Target, 2-amino-4-hydroxy-6-hydroxymethyldihydropteridine pyrophosphokinase from Verrucomicrobiota: MGLEHKMVYVALGSNLGESELTLRMAAARISDWSLEKVIGSSLWETEPLNCPPGSPSFINAVMGLNPKQGMSPESLLVDLLELEMQIGRERSGLANEPRKIDLDLISFGMETRNAESLILPHPRVFERQFVLSPLKEIAPDFILPGQNKSVTELLKDLPLDRVLKLDKLLLP
Starting binder, a nanobody: QVQLVESGGGLVQPRGSLRLSCAASGFTFPIRSMSWYRQAPGKEREMVSTIILVGGVTNYSDSVKGRFTISRDNAKNTVYLHMNSLKPEDTAVYYCNARDFGLNPWGQGTQVTVSS

In silico complex, binder last:
Amino acid sequence: MGLEHKMVYVALGSNLGESELTLRMAAARISDWSLEKVIGSSLWETEPLNCPPGSPSFINAVMGLNPKQGMSPESLLVDLLELEMQIGRERSGLANEPRKIDLDLISFGMETRNAESLILPHPRVFERQFVLSPLKEIAPDFILPGQNKSVTELLKDLPLDRVLKLDKLLLP
Amino acid sequence: QVQLVESGGGLVQPRGSLRLSCAASGFTFPIRSMSWYRQAPGKEREMVSTIILVGGVTNYSDSVKGRFTISRDNAKNTVYLHMNSLKPEDTAVYYCNARDFGLNPWGQGTQVTVSS
């Protein structure tokens, strides 16, 4: 168990409003919350799940950070969701298109929650290639709390892949 | 299959009040946040209010702050929008939206009409 058992992992997704730039803007803001230099995945293009036909593809990524003292899963999730709302009020520069970003907490070290207000890790993490594929890039051997398989092994058990790795990084 | 169903819309006089409900079903664990959006004819959809489940944090657009209140009832898996001091500018279809780790379902909307 390397540094992954101490790291916090965050998922990022966007399908509107200069998606690649929006992810990079969010990652820069989240990087300010880390005690040390953050780690970021590549950008990944994902086919939309459970969306109307013709919906734009998502651009997804994952980042890892070291929590500052006093940070908790609860406080970080609030900060992530507030940042999501702040970005959602912004317009892209050239196209004047609304920005949209989805931010969520994958894991917070080895912490677990099973409360009315929060389940951590979220059960859907183990079912989502758009999370596990970028997470494998930065933490392939990590065993998420409550699992006995690494990220790499979990990804093998999923059905056919609908994700494409782009030749672009979340953190340039 | 997850579903959001809005109700409580209708016709109301200026300075009147309404309560909208959004009932969520098909979720097996806590939703991250729930939001109300609205869309008037010929206008872009805009955020009205959001409640973040963890911590109970609420947010409001400037146009409704002080007049609208978002609340939740976890026992009924329902979110409410209490609308007071309604204005003709509040006339719109109101949509419920949820955020739940990669799921962003929308309701079908409920019409609110504020007339003289």

This enzyme works in folate synthesis. Residues are numbered sequentially along each chain shown, not by an antibody scheme. Whether a replacement helps or hurts binding is a computed verdict, drawn from a structure prediction model's view of the interface; the structures are modelled too, and nothing here is measured.

The site has three parts. One is a helical face with greasy L77, V78, L81 and M85, edged by acidic E74, E82 and E84. Next comes a strand carrying acidic D102 and D104, with K100 close by. Last is a patch around I119, H122, P123 and R124. In the starting model, the binder's CDR2 covers the helix, CDR1 reaches I119 and its neighbours, and CDR3 runs between the acids and R124.

## Trial 1: positions 30, 52, 53 and 103

Does P30A + I52R + L53A + L103S weaken or strengthen predicted binding to the target? In the starting design, P30 lies against E116, S117, L118 and I119, I52 against V78 and L81, L53 against S117, and L103 against R124.

It weakens, by a wide margin, and the start remains the best design so far. The model settles on no clear pose, so there are no new contacts to read. One likely factor is I52R, which puts a charge where a greasy side chain met V78 and L81.

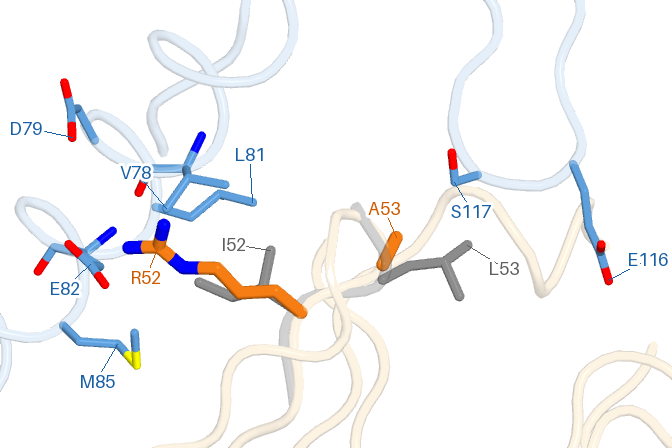
I52R and L53A in orange, laid onto the earlier design's pose with the old side chains in gray and target residues including V78, L81, M85 and S117 in blue. Only one of the repeated predictions is pictured each time, with dashes for its possible hydrogen bonds; the text counts only contacts that most of the models share.

## Trial 2: positions 30 and 53

If P30T + L53Y were adopted, would it be worth keeping for binding purposes? P30 covers E116 to I119, and L53 touches S117.

No, predicted binding declines with it, and the start stays in place. Y53 reaches L118, I119 and P123, but T30 holds no steady contact and the whole pose differs. Perhaps the small, polar threonine gives the greasy part of this patch too little to hold.

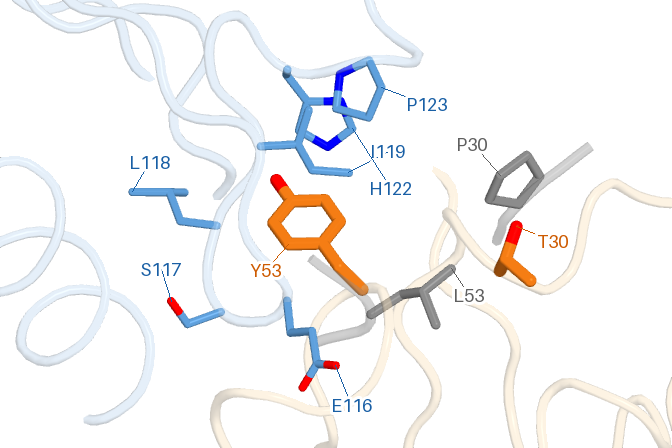
L53Y and P30T, with the old binder laid onto the new pose, near target residues S117, L118, I119 and P123.

## Trial 3: positions 29, 32 and 104

Does the F29R + R32Q + N104R variant outperform the best design so far at predicted binding? F29 packs against I119, H122, P123 and R124. R32 touches L77 and forms a salt bridge with D104, while N104 hydrogen-bonds to D102.

Yes, it outperforms, and all three replacements carry forward. R104 now forms salt bridges with E84 and D102 and hydrogen-bonds to the backbone of I101, despite having K100 nearby. R29 keeps P123 and R124 but sits near R124's like charge, and Q32 makes only light contact. The likeliest gain is a positive charge between two acids, though the trio was never separated.

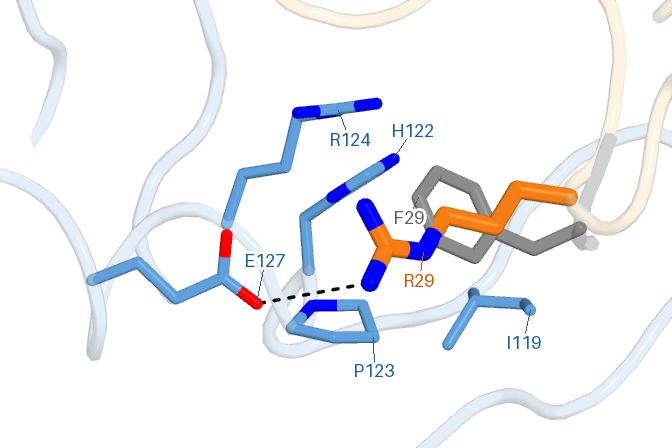
F29R beside target residues I119, H122, P123 and R124.

## Trial 4: positions 59, 99 and 104

Tell me whether the N59M + R99H + R104H variant gains or loses predicted affinity for the target. N59 touches M85. The binder's R99 packs on L81 and forms salt bridges with E84 and D104, and R104 pairs with E84 and D102.

It loses affinity, heavily, so the design from trial 3 stays. M59 adds E82, and both histidines still hydrogen-bond to acids, but the salt bridges are gone and the pose shifts. Histidine is shorter than arginine and often uncharged, which probably suits these acids less well.

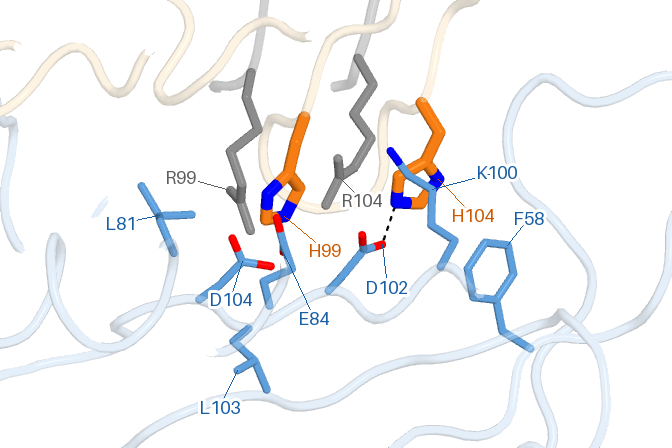
R99H and R104H near target residues E84, D102 and D104.

## Trial 5: positions 102 and 104

Hypothetically, would G102A + R104G make this binder worse or better at binding the target? G102 only grazes D104, while R104 holds E84, D102 and the backbone of I101.

Worse, by a large predicted margin, and neither replacement is kept. No clear pose emerges. Glycine has no side chain with which to replace R104's salt bridges, a plausible part of the loss.

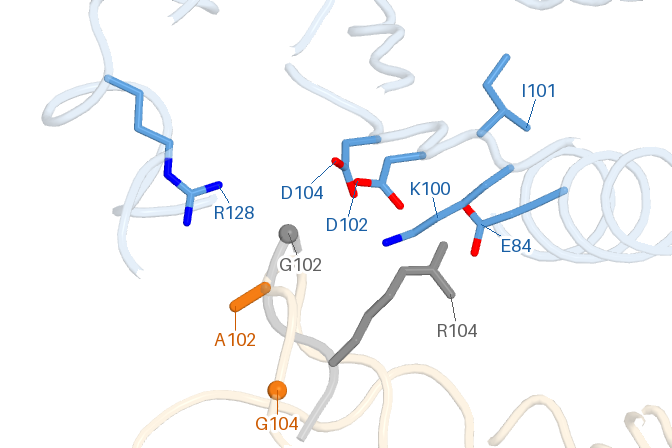
R104G and G102A laid onto the earlier design's pose, near target residues E84, I101, D102 and D104.

## Trial 6: positions 30, 33 and 57

I'm sorry to bother you, but could you say whether P30Y + S33N + V57F is a favourable change for binding the target? P30 spans E116 to I119, S33 brushes L81, and V57 packs on V78.

No, it's predicted to be strongly unfavourable, and the best design so far is unchanged. Yet Y30 reaches I119, H122, P123 and R124, N33 gains L81, and F57 keeps V78. Elsewhere, I52 loses M85 and R99 loses L81. These contacts don't clearly explain so large a drop.

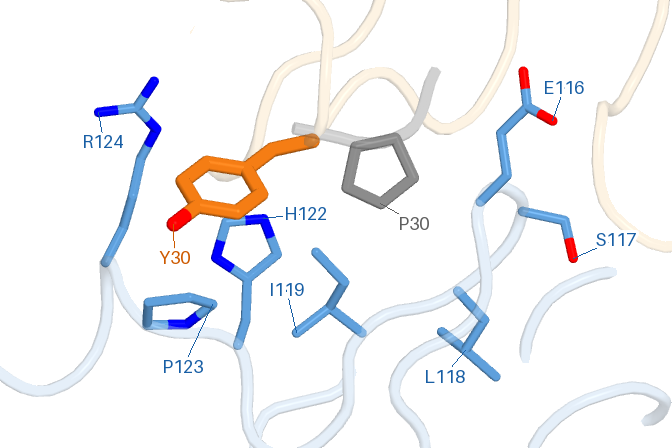
P30Y near target residues I119, H122, P123 and R124.

## Trial 7: positions 57 and 104

Does V57M + R104N weaken or strengthen predicted binding? V57 packs on V78, and R104 bridges to E84 and D102.

It weakens, again by a wide margin, and the trial 3 design stays. The model offers no clear pose. Asparagine is neutral, so it can't form R104's salt bridges, but V57M may matter just as much.

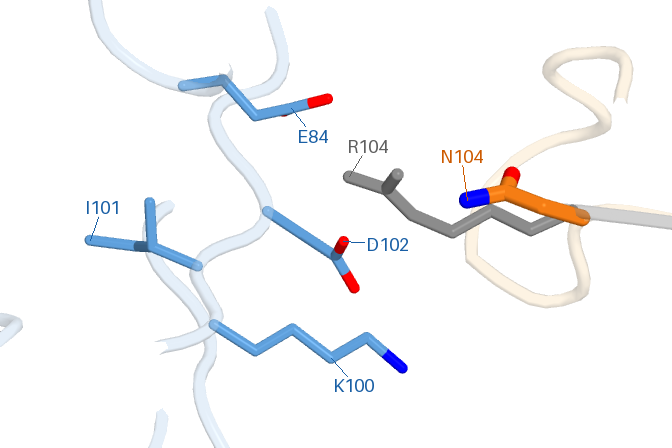
R104N laid onto the earlier design's pose, near target residues E84, K100, I101 and D102.

## Trial 8: positions 29, 33, 99 and 104

If R29P + S33A + R99K + R104N were adopted, would it be worth keeping for binding purposes? R29 touches P123 and R124, S33 brushes L81, and R99 and R104 hold the acids.

Not especially; predicted binding barely changes, and the set isn't carried forward. P29 packs on I119, H122 and P123, and A33 still brushes L81. K99 forms salt bridges with E84, D102 and D104, while N104 hydrogen-bonds to D102. K99's preserved positive charge may offset the one lost at 104.

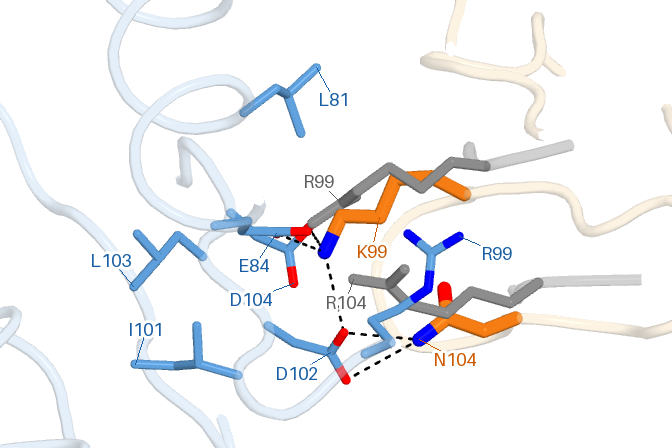
R99K and R104N near target residues E84, D102 and D104.

## Trial 9: positions 54 and 59

Does the V54R + N59Y variant outperform the best design so far at predicted binding? V54 packs on E74 and L77, and N59 on M85.

No, it underperforms badly, and neither replacement is kept. There is no clear pose to inspect. A long, charged side chain is probably a poor swap for valine beside L77, even with acidic E74 close by.

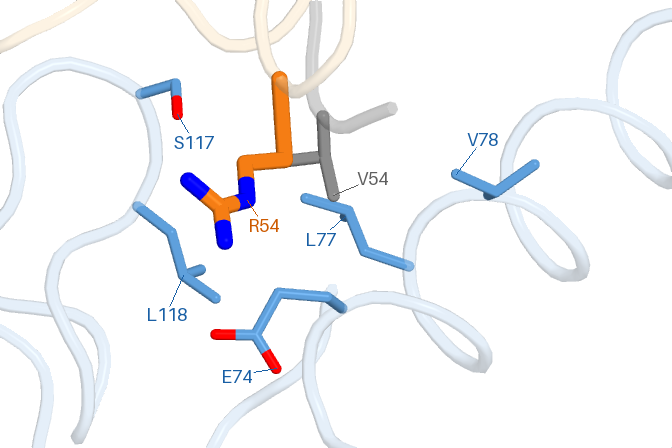
V54R near target residues E74, L77, V78 and L118.

## Trial 10: positions 30 and 58

Tell me whether the P30L + T58K variant gains or loses predicted affinity for the target. P30 lies along E116, S117, L118 and I119, while T58 has no steady contact.

It gains affinity, and both replacements join the best design so far. L30 packs on I119, H122 and P123, and F101 adds V131. K58 still touches nothing steadily, so the flexible, greasy leucine is the likelier contributor, though it wasn't tested alone.

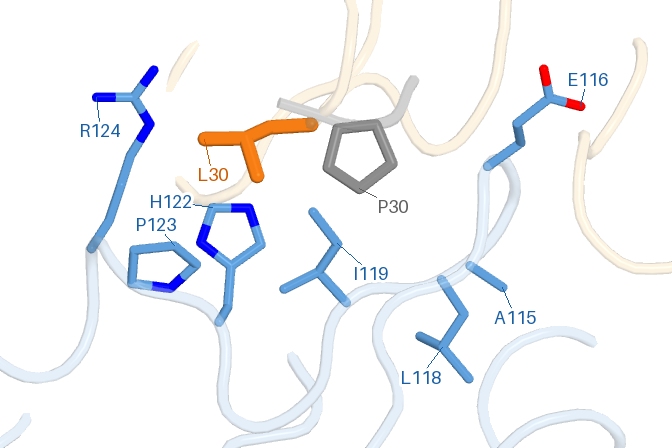
P30L near target residues I119, H122 and P123.

## Trial 11: positions 29, 32, 52 and 57

Hypothetically, would R29W + Q32V + I52V + V57L make this binder worse or better at binding the target? R29 hydrogen-bonds to N114, and Q32 lightly touches L77, L81, D104 and H122. I52 packs on V78, L81 and M85, and V57 on V78.

Worse, by a large predicted margin, so the trial 10 design stands. The pose is unclear. Valine is smaller than isoleucine and may fill less of the space by the helix, but four replacements came together.

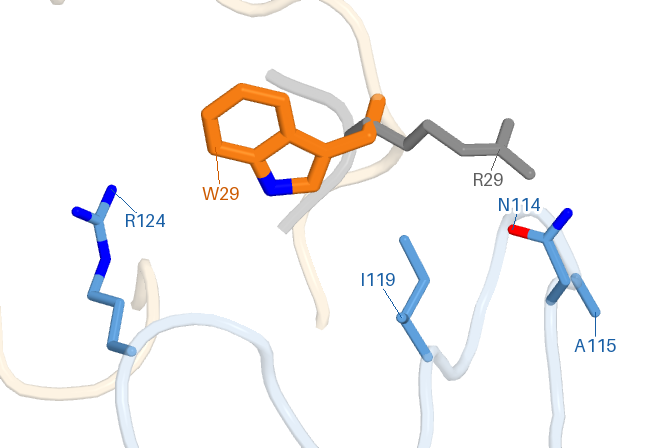
R29W laid onto the earlier design's pose, near target residues N114, I119 and R124.

## Trial 12: positions 29, 32, 52 and 104

Could you say whether R29T + Q32Y + I52W + R104T is a favourable change for binding the target? R29 holds N114, Q32 makes light contacts, I52 covers V78, L81 and M85, and R104 pairs with E84 and D102.

No, it's predicted to be very unfavourable, and nothing is carried forward. Once more the model finds no clear pose. Uncharged T104 can't form salt bridges with the two acids, one likely cost among several possible.

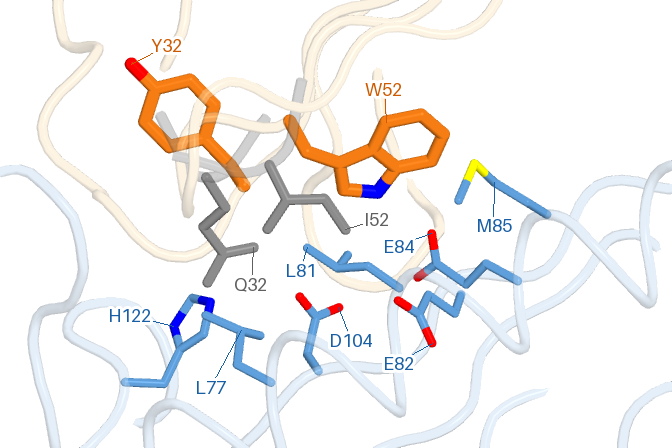
I52W and Q32Y near target residues L77, L81, M85 and D104.

## Trial 13: positions 100, 101, 103 and 104

Does D100E + F101R + L103I + R104K weaken or strengthen predicted binding? D100 hydrogen-bonds to H122 and forms a salt bridge with R124. F101 packs on D104, H122, R124, V125 and V131, L103 packs on R124, and R104 holds E84 and D102.

It weakens greatly, and the trial 10 design remains. The pose shifts, leaving E100, I103 and K104 only grazing the target's R99. R101 pairs with D104 but lies near R128, whose like charge may push it away.

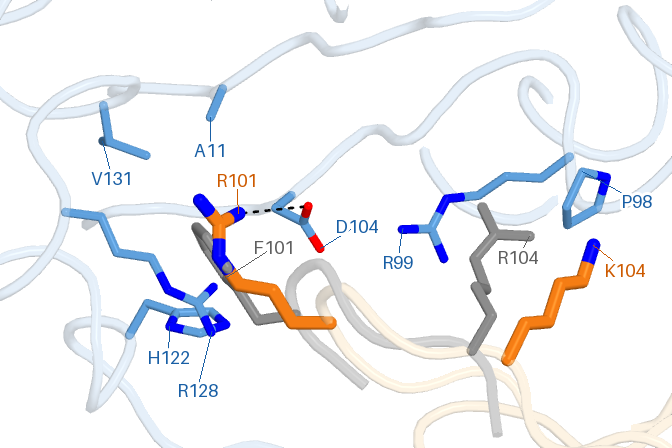
F101R and R104K near target residues R99, D104, H122 and R128.

## Trial 14: positions 29, 99, 101 and 104

If R29P + R99K + F101I + R104N were adopted, would it be worth keeping for binding purposes? R29 holds N114, R99 and R104 meet the acids, and F101 spans D104, H122, R124, V125 and V131.

No, predicted binding declines with it, and the set is dropped. K99 keeps its salt bridges with E84 and D104, and N104 its hydrogen bond to D102. P29 makes only light contact, and I101 keeps just D104 and H122. Isoleucine's smaller, non-aromatic side chain may cover this pocket less fully.

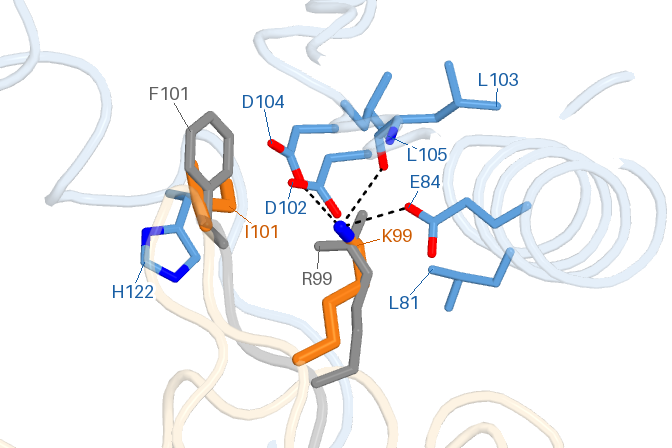
F101I and R99K near target residues L81, E84, D104 and H122.

## Trial 15: positions 30 and 100

Does the L30I + D100K variant outperform the best design so far at predicted binding? L30 packs on I119, H122 and P123, while D100 bonds to H122 and R124.

No, it underperforms, and L30 and D100 stay. I30 keeps only I119, and K100 has no steady contact. Lysine reverses the charge facing R124, so repulsion probably replaces a salt bridge.

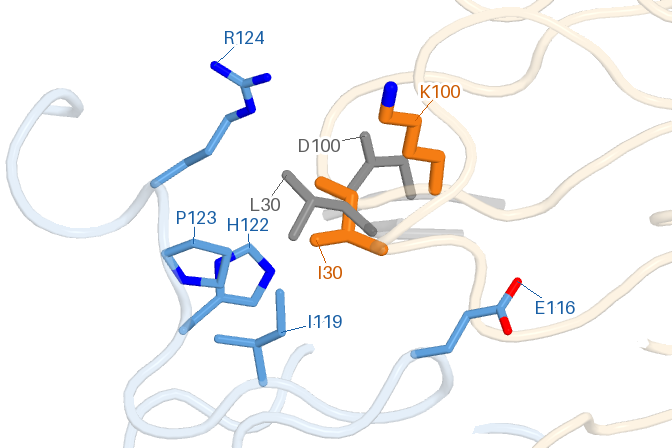
L30I and D100K near target residues I119, H122, P123 and R124.

## Trial 16: positions 29, 30, 101 and 102

Tell me whether the R29Y + L30F + F101L + G102L variant gains or loses predicted affinity for the target. R29 holds N114, L30 covers I119, H122 and P123, F101 fills its pocket, and G102 brushes D104 and R128.

It loses affinity, by a wide margin, and the trial 10 design still leads. L101 keeps all of F101's contacts, and L102 gains several, including A11, L12 and F130. Y29 meets P123, but F30 makes only light contact and D100 loses its hydrogen bond to H122. Bulk at 102 may disturb the loop around it.

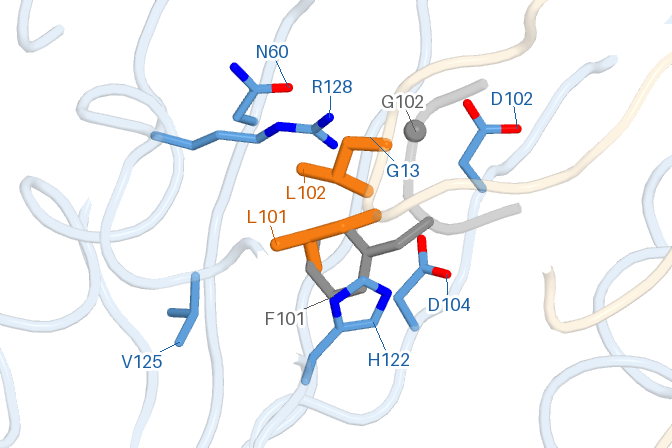
F101L and G102L near target residues N60, D102, D104 and R128.

## Trial 17: positions 28, 33, 34 and 55

Hypothetically, would T28V + S33A + M34I + G55L make this binder worse or better at binding the target? None of the four old residues makes steady contact with it.

Better, and all four replacements carry forward. L55 packs on E74 and V78, while A33 brushes L81 and V28 and I34 stay clear of the target. V54 gains L118, and R29's backbone bonds to that of S117, though F101 loses V131. Greasy L55 against V78 is the likeliest help, but the four weren't separated.

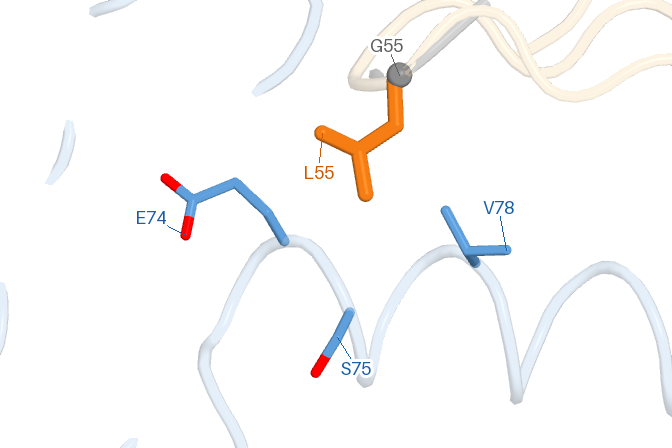
G55L near target residues E74, S75 and V78.

## What this target wants from a binder

The trial 17 design is the best overall, and is predicted to bind far better than the start: QVQLVESGGGLVQPRGSLRLSCAASGFVRLIQAISWYRQAPGKEREMVSTIILVLGVKNYSDSVKGRFTISRDNAKNTVYLHMNSLKPEDTAVYYCNARDFGLRPWGQGTQVTVSS

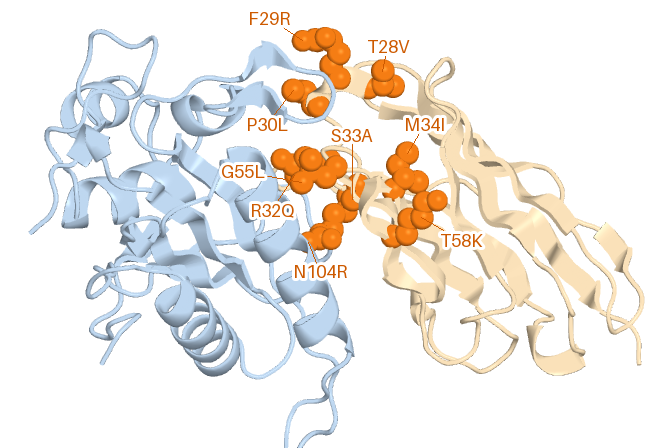
The whole final complex, with the target in pale blue, the binder in pale orange, and the side chains that differ from the start as orange spheres.

Against the helix, the predictions favor compact, greasy side chains: I52, V54, L55 and V57 around L77, V78 and L81. Every set that changed 52, 54 or 57 fell far behind, though always with other replacements present.

Facing E84, D102 and D104, they favor positive charge. R99 and R104 serve in the final design; K99 with N104 held level once but trailed in another set. Avoid trading both arginines for histidine.

By R124, they favor an acid, D100, with leucine at 30 against I119, H122 and P123. Alanine, threonine, tyrosine, isoleucine and phenylalanine at 30 all came in losing sets. F101 suits the pocket by D104 and H122, but the leucine there kept its contacts, so its set's loss can't be pinned on it. Glycine at 102 looks safest left alone.

Finally, count contacts with caution: trials 6 and 16 gained several and still fell far behind.